Designing a nanobody against a bacterial cupin protein

The target is a cupin domain-containing protein from Alphaproteobacteria. Its binding site combines loops, strands and a short helical stretch, and mixes aromatic and aliphatic side chains with positively charged arginines.

Target sequence: MRLPRFIVGWLCDALIGSVAARRRPDVTIGVRTATDYARPGSRLPAGEEPYLERWWVIPRNRWFNVYLHTIHRSDDDRALHDHPWANMSIVLAGGYLEHRHGQPPAERRPGDVVLRGATAAHRLEILDPRPCWTLFVTGRITRLWGFHCPRGWIPHTNFNARDELGLTQGCGEDQEVRP

Starting nanobody: DVQLVESGGGLVQAGGSLRLSCAASGFTISTSLMYWGRQAPGKGREWVSGIYGNGDDKAYASSVKGRFTISRDNAKNTLYLQMNNLKPEDTALYYCVKSDFYDGPYFFLDDEFDYWGQGTQVTVSS

Co-folded model of the target and the binder:
Amino acid sequence: MRLPRFIVGWLCDALIGSVAARRRPDVTIGVRTATDYARPGSRLPAGEEPYLERWWVIPRNRWFNVYLHTIHRSDDDRALHDHPWANMSIVLAGGYLEHRHGQPPAERRPGDVVLRGATAAHRLEILDPRPCWTLFVTGRITRLWGFHCPRGWIPHTNFNARDELGLTQGCGEDQEVRP
Amino acid sequence: DVQLVESGGGLVQAGGSLRLSCAASGFTISTSLMYWGRQAPGKGREWVSGIYGNGDDKAYASSVKGRFTISRDNAKNTLYLQMNNLKPEDTALYYCVKSDFYDGPYFFLDDEFDYWGQGTQVTVSS
């Protein structure tokens, strides 16, 4: 499904031109901290580039949420991930390739509306020009989320755990399928 | 009022076992996202294990996987953490947490939507 250009233009003016232009993101996740959680209102360390920025378009609540995102780089390509809730994305500017199990990558462009169940696994590969701007709407929490590794699903906390060298585990033991 | 009361902590030698309980009141545990967190002396809070209501959707931190088991008794409205093969690094204050809001990696960022128990101390001696 793709929204008409004039509706996308109006959304960009209302969200990017009013919300993002007037205040800092509520959450910023950096390239080096992409696997660590960030506190609302915190700033990135000097010299660190953003990976994802999030504005709370409405006050956060337990029923549904509306986020404005910038996505500056692709998701971790070691595994597809899912979500704790059903969600909808509207691409406002830029674009990405959506990688999914057993399907060719889908190109998502401004005006595209994507609906996903919580268990739908994907990863995003960001296309130029960057960043990609999206409106992201979530439902209520229905599950824990994580990554789809070759040996099975693991929680995000395992995938993002750091070793002694500061490297994230990724799939780790769940990467290899051996006889 | 939401209340979470942890029990079952104590002093145990390495290799031993403990079972933590969290008695919940003021809400129905079977329809909530519940988890155990812990905080070691001088360290930040760490997510340990989580469970969501409608099935056996359970997850564990890699540091405890294979040793800890989360479960619940919906009739008693009680969450459990069975801890086996305990190690000194498991020494911490353990919290039961009810979460009404789960935004990915932000388990411990939003106290407004999380309800915390007082905690129960687990001390593992070598």
């Amino acid at each position: 499904m793709r929204l008409p250009r004039f509706i996308v233009g109006w959304l960009c003016d209302a969200l990017i031109g009013s919300v993002a232009a007037r205040r800092r993101p509520d959450v910023t996740i950096g390239v080096r901290t992409a696997t660590d959680y960030a506190r609302p209102g915190s700033r990135l360390p000097a010299g660190e580039e953003p990976y994802l920025e999030r504005w709370w378009v409405i006050p956060r609540n337990r029923w549904f949420n509306v986020y404005l995102h910038t996505i500056h780089r692709s998701d971790d390509d070691r595994a597809l991930h899912d979500h704790p809730w059903a969600n909808m994305s509207i691409v406002l500017a830029g674009g990405y390739l959506e990688h999914r199990h057993g399907q060719p990558p889908a190109e998502r462009r401004p005006g595209d509306v994507v609906l996903r169940g919580a268990t739908a696994a994907h990863r995003l590969e960001i296309l130029d020009p960057r960043p990609c701007w999206t409106l992201f709407v979530t439902g209520r929490i229905t599950r824990l989320w994580g990554f789809h590794c070759p040996r099975g699903w693991i929680p995000h906390t395992n995938f993002n755990a750091r070793d002694e060298l500061g490297l994230t585990q990724g799939c780790g033991e769940d990467q290899e399928v051996r006889p | 009022d939401v209340q979470l009361v942890e029990s079952g902590g104590g002093l145990v030698q390495a290799g031993g076992s403990l079972r933590l309980s969290c008695a919940a009141s003021g809400f129905t545990i079977s329809t909530s996202l519940m988890y155990w967190g812990r905080q070691a002396p001088g360290k930040g809070r760490e997510w340990v294990s989580g469970i969501y209501g409608n099935g056996d959707d359970k997850a564990y931190a890699s540091s405890v996987k294979g040793r800890f088991t989360i479960s619940r008794d919906n009739a008693k409205n009680t969450l459990y953490l069975q801890m086996n093969n305990l190690k000194p690094e498991d020494t911490a204050l353990y919290y039961c947490v009810k979460s009404d809001f789960y935004d990915g990696p932000y388990f411990f960022l939003d106290d407004e939507f999380d309800y915390w128990g007082q905690g129960t101390q687990v001390t593992v001696s070598s």

All structures and binding effects here come from prediction, not from experiment. Residues are numbered sequentially along each chain, not by an antibody scheme. The binder starts with most of its contacts in the CDR3 loop, while CDR2 lies against target Ile141 to Leu144. Each design is built on, and compared with, the best design so far.

The first design changes binder Asp57 to Tyr and Asp103 to Asn, and it ranks worse. Originally, Asp57 in CDR2 hydrogen-bonds to the backbone of target Leu144, and Asp103 in CDR3 forms a salt bridge with target Arg54. Losing that charge may hurt, but the variant cannot be placed reliably, and neither substitution can be singled out.

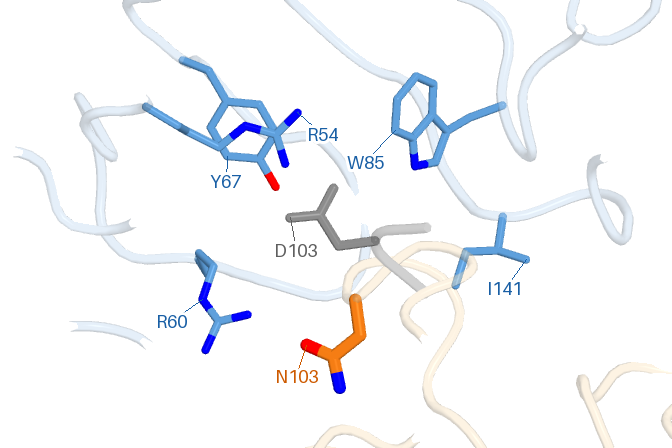
Asp103 to Asn, overlaid on the earlier pose, with the old side chain gray, the new one orange, and target residues including Arg54 and Tyr67 blue. The close-ups each come from a single predicted structure, whose polar contacts are dashed; the discussion ignores those that don't recur across predictions.

Changing Asp100 to Leu and Tyr106 to Phe in CDR3 is expected to reduce affinity. Asp100 pairs with target Arg62, and Tyr106 rests against target Val27, Ile29 and Ala38. The missing charge or the missing hydroxyl could matter, though the new complex is too uncertain to interpret.

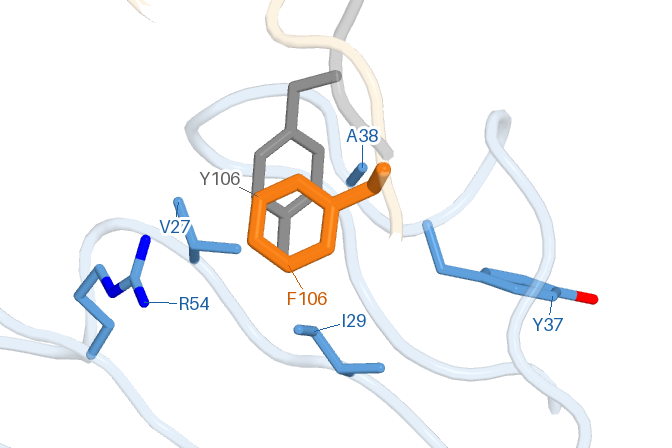
Tyr106 to Phe, beside target Val27, Ile29 and Ala38.

With Asp57 to Gln and Leu109 to Met, the binder is predicted to bind more tightly. Gln57 keeps the hydrogen bond to the backbone of target Leu144 and also packs against that residue, perhaps through its longer reach. Position 109 in CDR3 only grazes target Arg39 either way, while binder Glu112 gains a salt bridge with target Arg60. Both substitutions are carried forward.

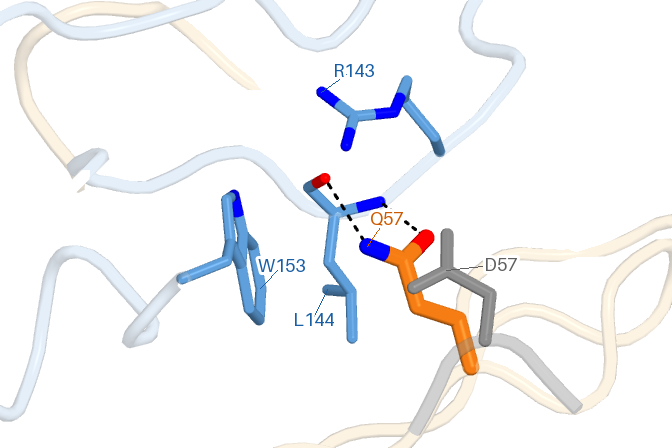
Asp57 to Gln, with target Arg143, Leu144 and Trp153.

Next, binder Gln57 to Leu and Pro105 to Arg give a design that ranks far worse. Leucine has no side-chain group to bond with target Leu144, and arginine puts a long, charged chain where CDR3's rigid proline meets target Trp145. Either could be responsible, since no dependable binding arrangement emerges.

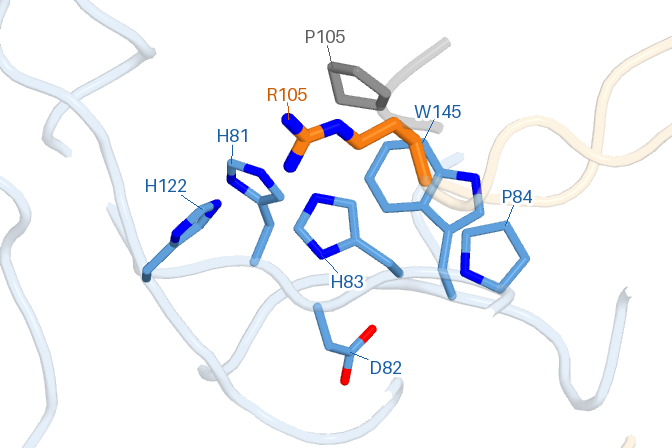
Pro105 to Arg, overlaid on the earlier pose, near target His81, His83 and Trp145.

Substituting Tyr52 to His in CDR2 and Phe107 to His in CDR3 leaves predicted affinity about the same. His52 still lies against target Thr142 and Arg143, adding a hydrogen bond to the Thr142 backbone. His107 gives up the packing against target Tyr37 and His156. The effects may cancel or both be small, and neither substitution is kept.

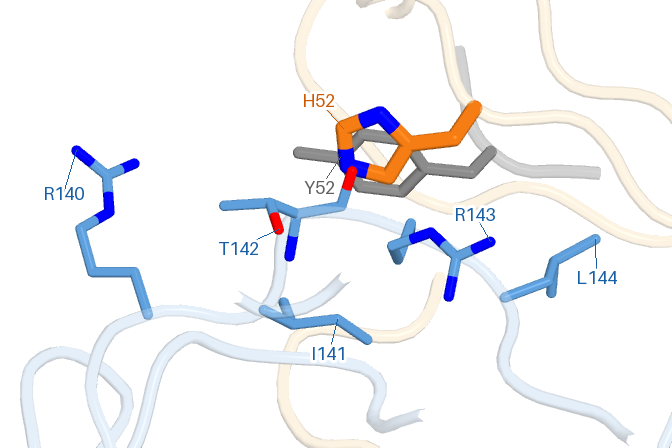
Tyr52 to His, alongside target Thr142 and Arg143.

When Gly104 to Trp is made alone in CDR3, predicted affinity increases greatly. Glycine scarcely reaches the target, whereas tryptophan contacts target Leu52, His81, His83, Pro84, Trp85 and Trp145. It also hydrogen-bonds to His81 and, through its backbone, to target Arg54. The large ring probably fills a vacant, largely aromatic hollow that also offers a partner for its nitrogen. Trp104 is retained.

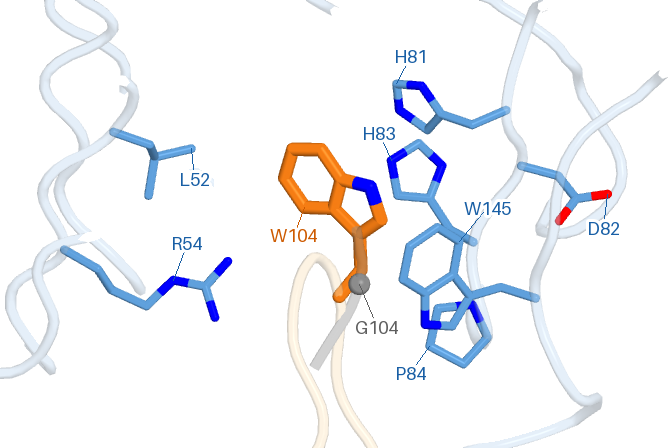
Gly104 to Trp, among target Leu52, His81, His83 and Trp145.

The design with binder Ala59 to Thr and Tyr102 to Val is far inferior by the score. Thr59 in CDR2 keeps touching target Pro155 and adds Asn158. Val102 in CDR3 retains some nonpolar packing but loses target Trp145 and the hydrogen bond to target His156. The missing tyrosine is the likelier cause, although the pair does not isolate it.

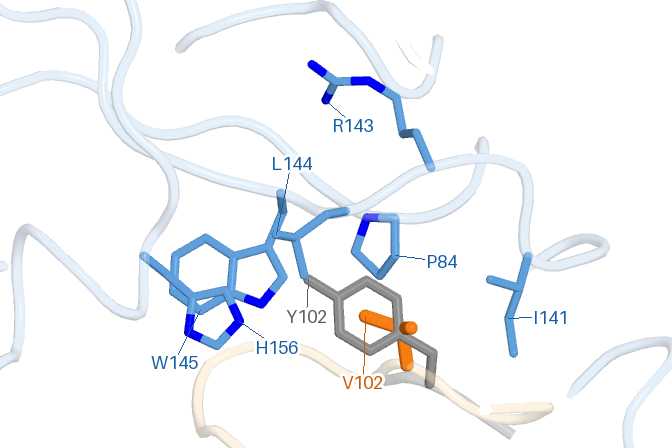
Tyr102 to Val, with target Pro84, Trp145 and His156.

Binder Tyr52 to Leu ranks about the same and is not adopted. Leucine preserves packing along target Thr142, Arg143 and Leu144 but loses Ile141, including its backbone hydrogen bond. Meanwhile, the binder's framework gains hydrogen bonds to target Asn158. An aromatic ring appears dispensable at position 52.

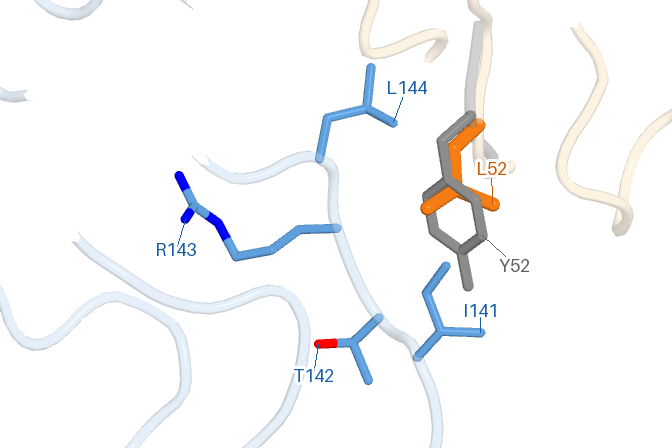
Tyr52 to Leu, beside target Ile141 through Leu144.

Predicted affinity decreases sharply with Phe101 to Glu in CDR3. Phenylalanine lies against target Arg60 and Asn65, which glutamate only skims. A nearby arginine does not guarantee that an acid will help: this spot seems to need the broad packing surface of a ring.

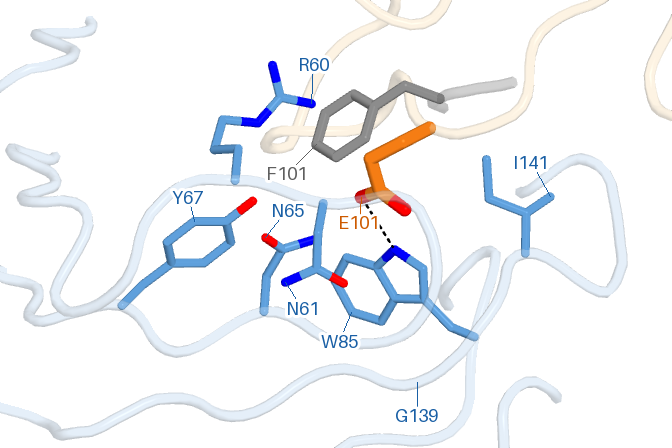
Phe101 to Glu, near target Arg60, Asn65 and Tyr67.

Gly50 to Ser in CDR2, together with Phe108 to Lys in CDR3, is superior by the score. Serine packs against target Leu144, which glycine hardly reaches. Lys108 keeps contact with target Arg39 but releases Ala38 and Pro40, and binder Tyr106 shifts from Ala38 to Pro40. Filling a small gap beside Leu144 may help, but the contacts do not settle the credit. Both substitutions join the best design so far.

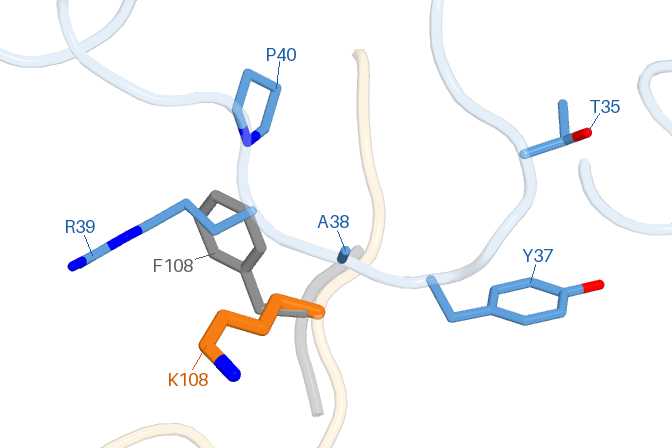
Phe108 to Lys, with target Ala38, Arg39 and Pro40.

A binder carrying Asp103 to Glu and Phe107 to Tyr is predicted to bind much more weakly. Glu103 pairs with target Arg54 and now Arg60, yet loses the hydrogen bonds to target Tyr67 and Trp145. Neighboring Trp104 loses its bond to target His81, and Tyr107 leaves target Tyr37 and only brushes His156. The longer acid may disturb the loop's fit despite preserving its charge.

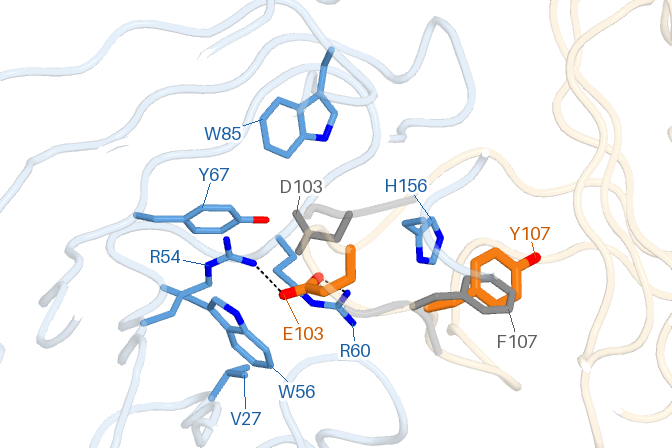
Asp103 to Glu and Phe107 to Tyr, with target Arg54, Arg60, Tyr67 and His156.

On its own, binder Tyr106 to Phe ranks far worse. The ring keeps target Ile29 and picks up Ala34, but leaves Val27, Arg39 and Pro40. No hydrogen bond from the tyrosine is apparent, so the contacts only partly explain the drop. Its hydroxyl may help position the ring.

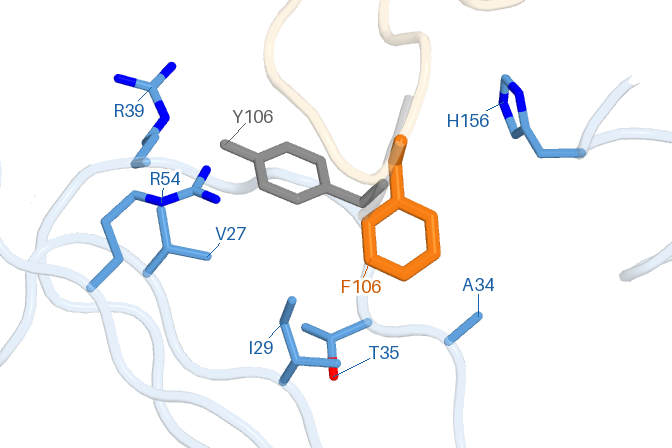
Tyr106 to Phe, near target Val27, Ile29, Ala34 and Arg39.

Combining Phe107 to Ile with Asp111 to Gly in CDR3 is expected to reduce affinity greatly. Ile107 keeps target His156 and trades Tyr37 for Thr157, while Gly111 forfeits a salt bridge with target Arg60. Because an earlier design tolerates histidine at 107, the lost charge or added flexibility at 111 is a plausible, unproven cause.

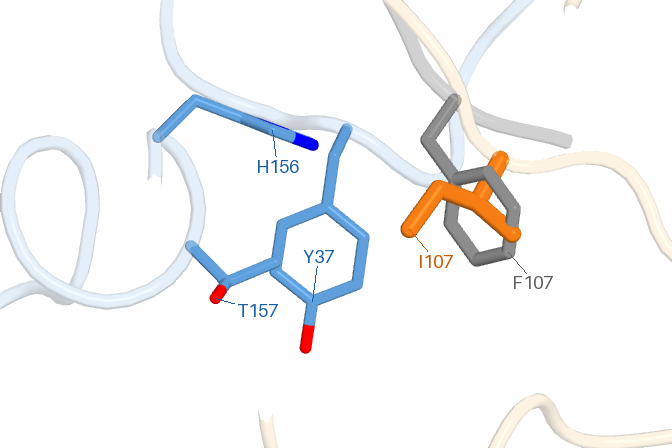
Phe107 to Ile, beside target Tyr37, His156 and Thr157.

Binder Pro105 to Phe and Tyr106 to Glu are, together, far inferior by the score. Position 105 moves from target Ile29 to Tyr37, and Glu106 loses the tyrosine's packing. The backbone bond from binder Trp104 to target Arg54 also disappears, suggesting a wider disturbance of CDR3.

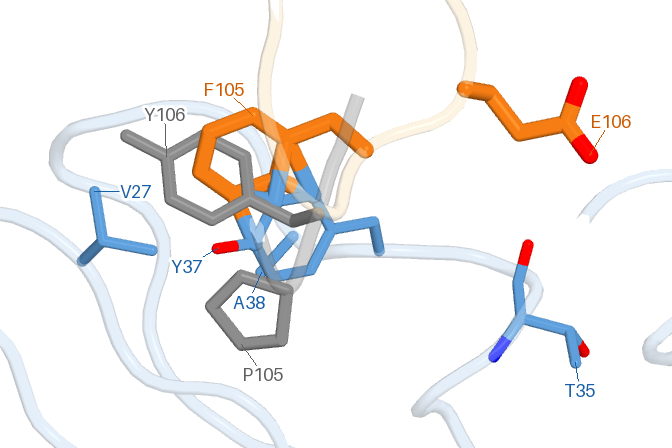
Pro105 to Phe and Tyr106 to Glu, with the old binder overlaid on the new pose, near target Thr35 and Tyr37.

In CDR1, Leu33 to Trp ranks worse. Leucine makes only glancing contact with target Leu144, while tryptophan packs against both Ile141 and Leu144. These contacts do not explain the decline, and they show that more contact need not improve a prediction.

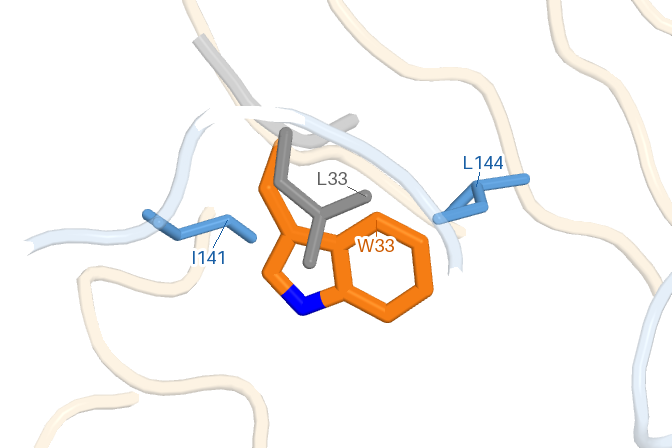
Leu33 to Trp, with target Ile141 and Leu144.

With Tyr102 to Arg and Phe113 to Leu in CDR3, predicted affinity decreases steeply. Arg102 keeps its backbone bond to target Trp85 and its contact with Ile141, but loses Pro84, Leu144, Trp145 and His156. Leu113 largely withdraws from target Arg60 and Asn61. Losing either aromatic ring could account for the result.

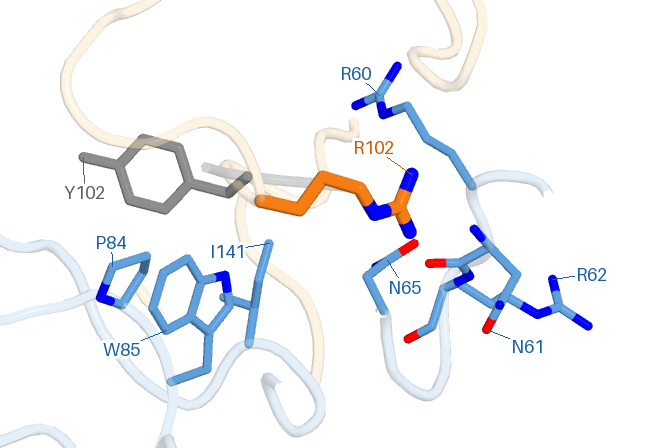
Tyr102 to Arg, near target Pro84, Trp85 and Ile141.

The best design overall carries Gly50 to Ser, Asp57 to Gln, Gly104 to Trp, Phe108 to Lys and Leu109 to Met. It ranks far better than the start, and its interface is predicted with confidence.

Final sequence: DVQLVESGGGLVQAGGSLRLSCAASGFTISTSLMYWGRQAPGKGREWVSSIYGNGDQKAYASSVKGRFTISRDNAKNTLYLQMNNLKPEDTALYYCVKSDFYDWPYFKMDDEFDYWGQGTQVTVSS

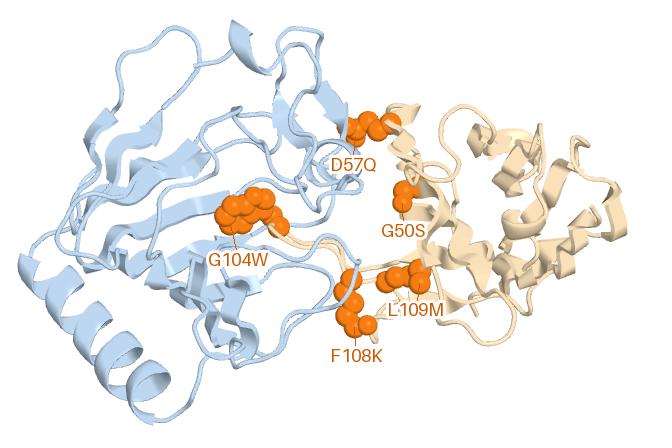
The whole final complex, with the target pale blue, the binder pale orange, and side chains that differ from the start as orange spheres.

The predictions favor an interface carried by an aromatic-rich CDR3. The clearest evidence supports binder Trp104 in the hollow around target His81 and Trp145, Phe101 against target Arg60, and Tyr106, with its hydroxyl, beside target Val27 and Ile29. Paired substitutions suggest, less firmly, keeping binder Tyr102, Pro105 and Phe113, along with Asp100, Asp103 and Asp111 opposite the target's arginines.

In CDR2, the predictions favor polar side chains that reach target Leu144, as Ser50 and Gln57 do, though neither is tested alone. Binder position 52 appears to accept tyrosine, leucine or histidine. The changes to avoid are replacing the key CDR3 rings with small or charged side chains, removing its acids or lengthening Asp103, and placing tryptophan at binder position 33.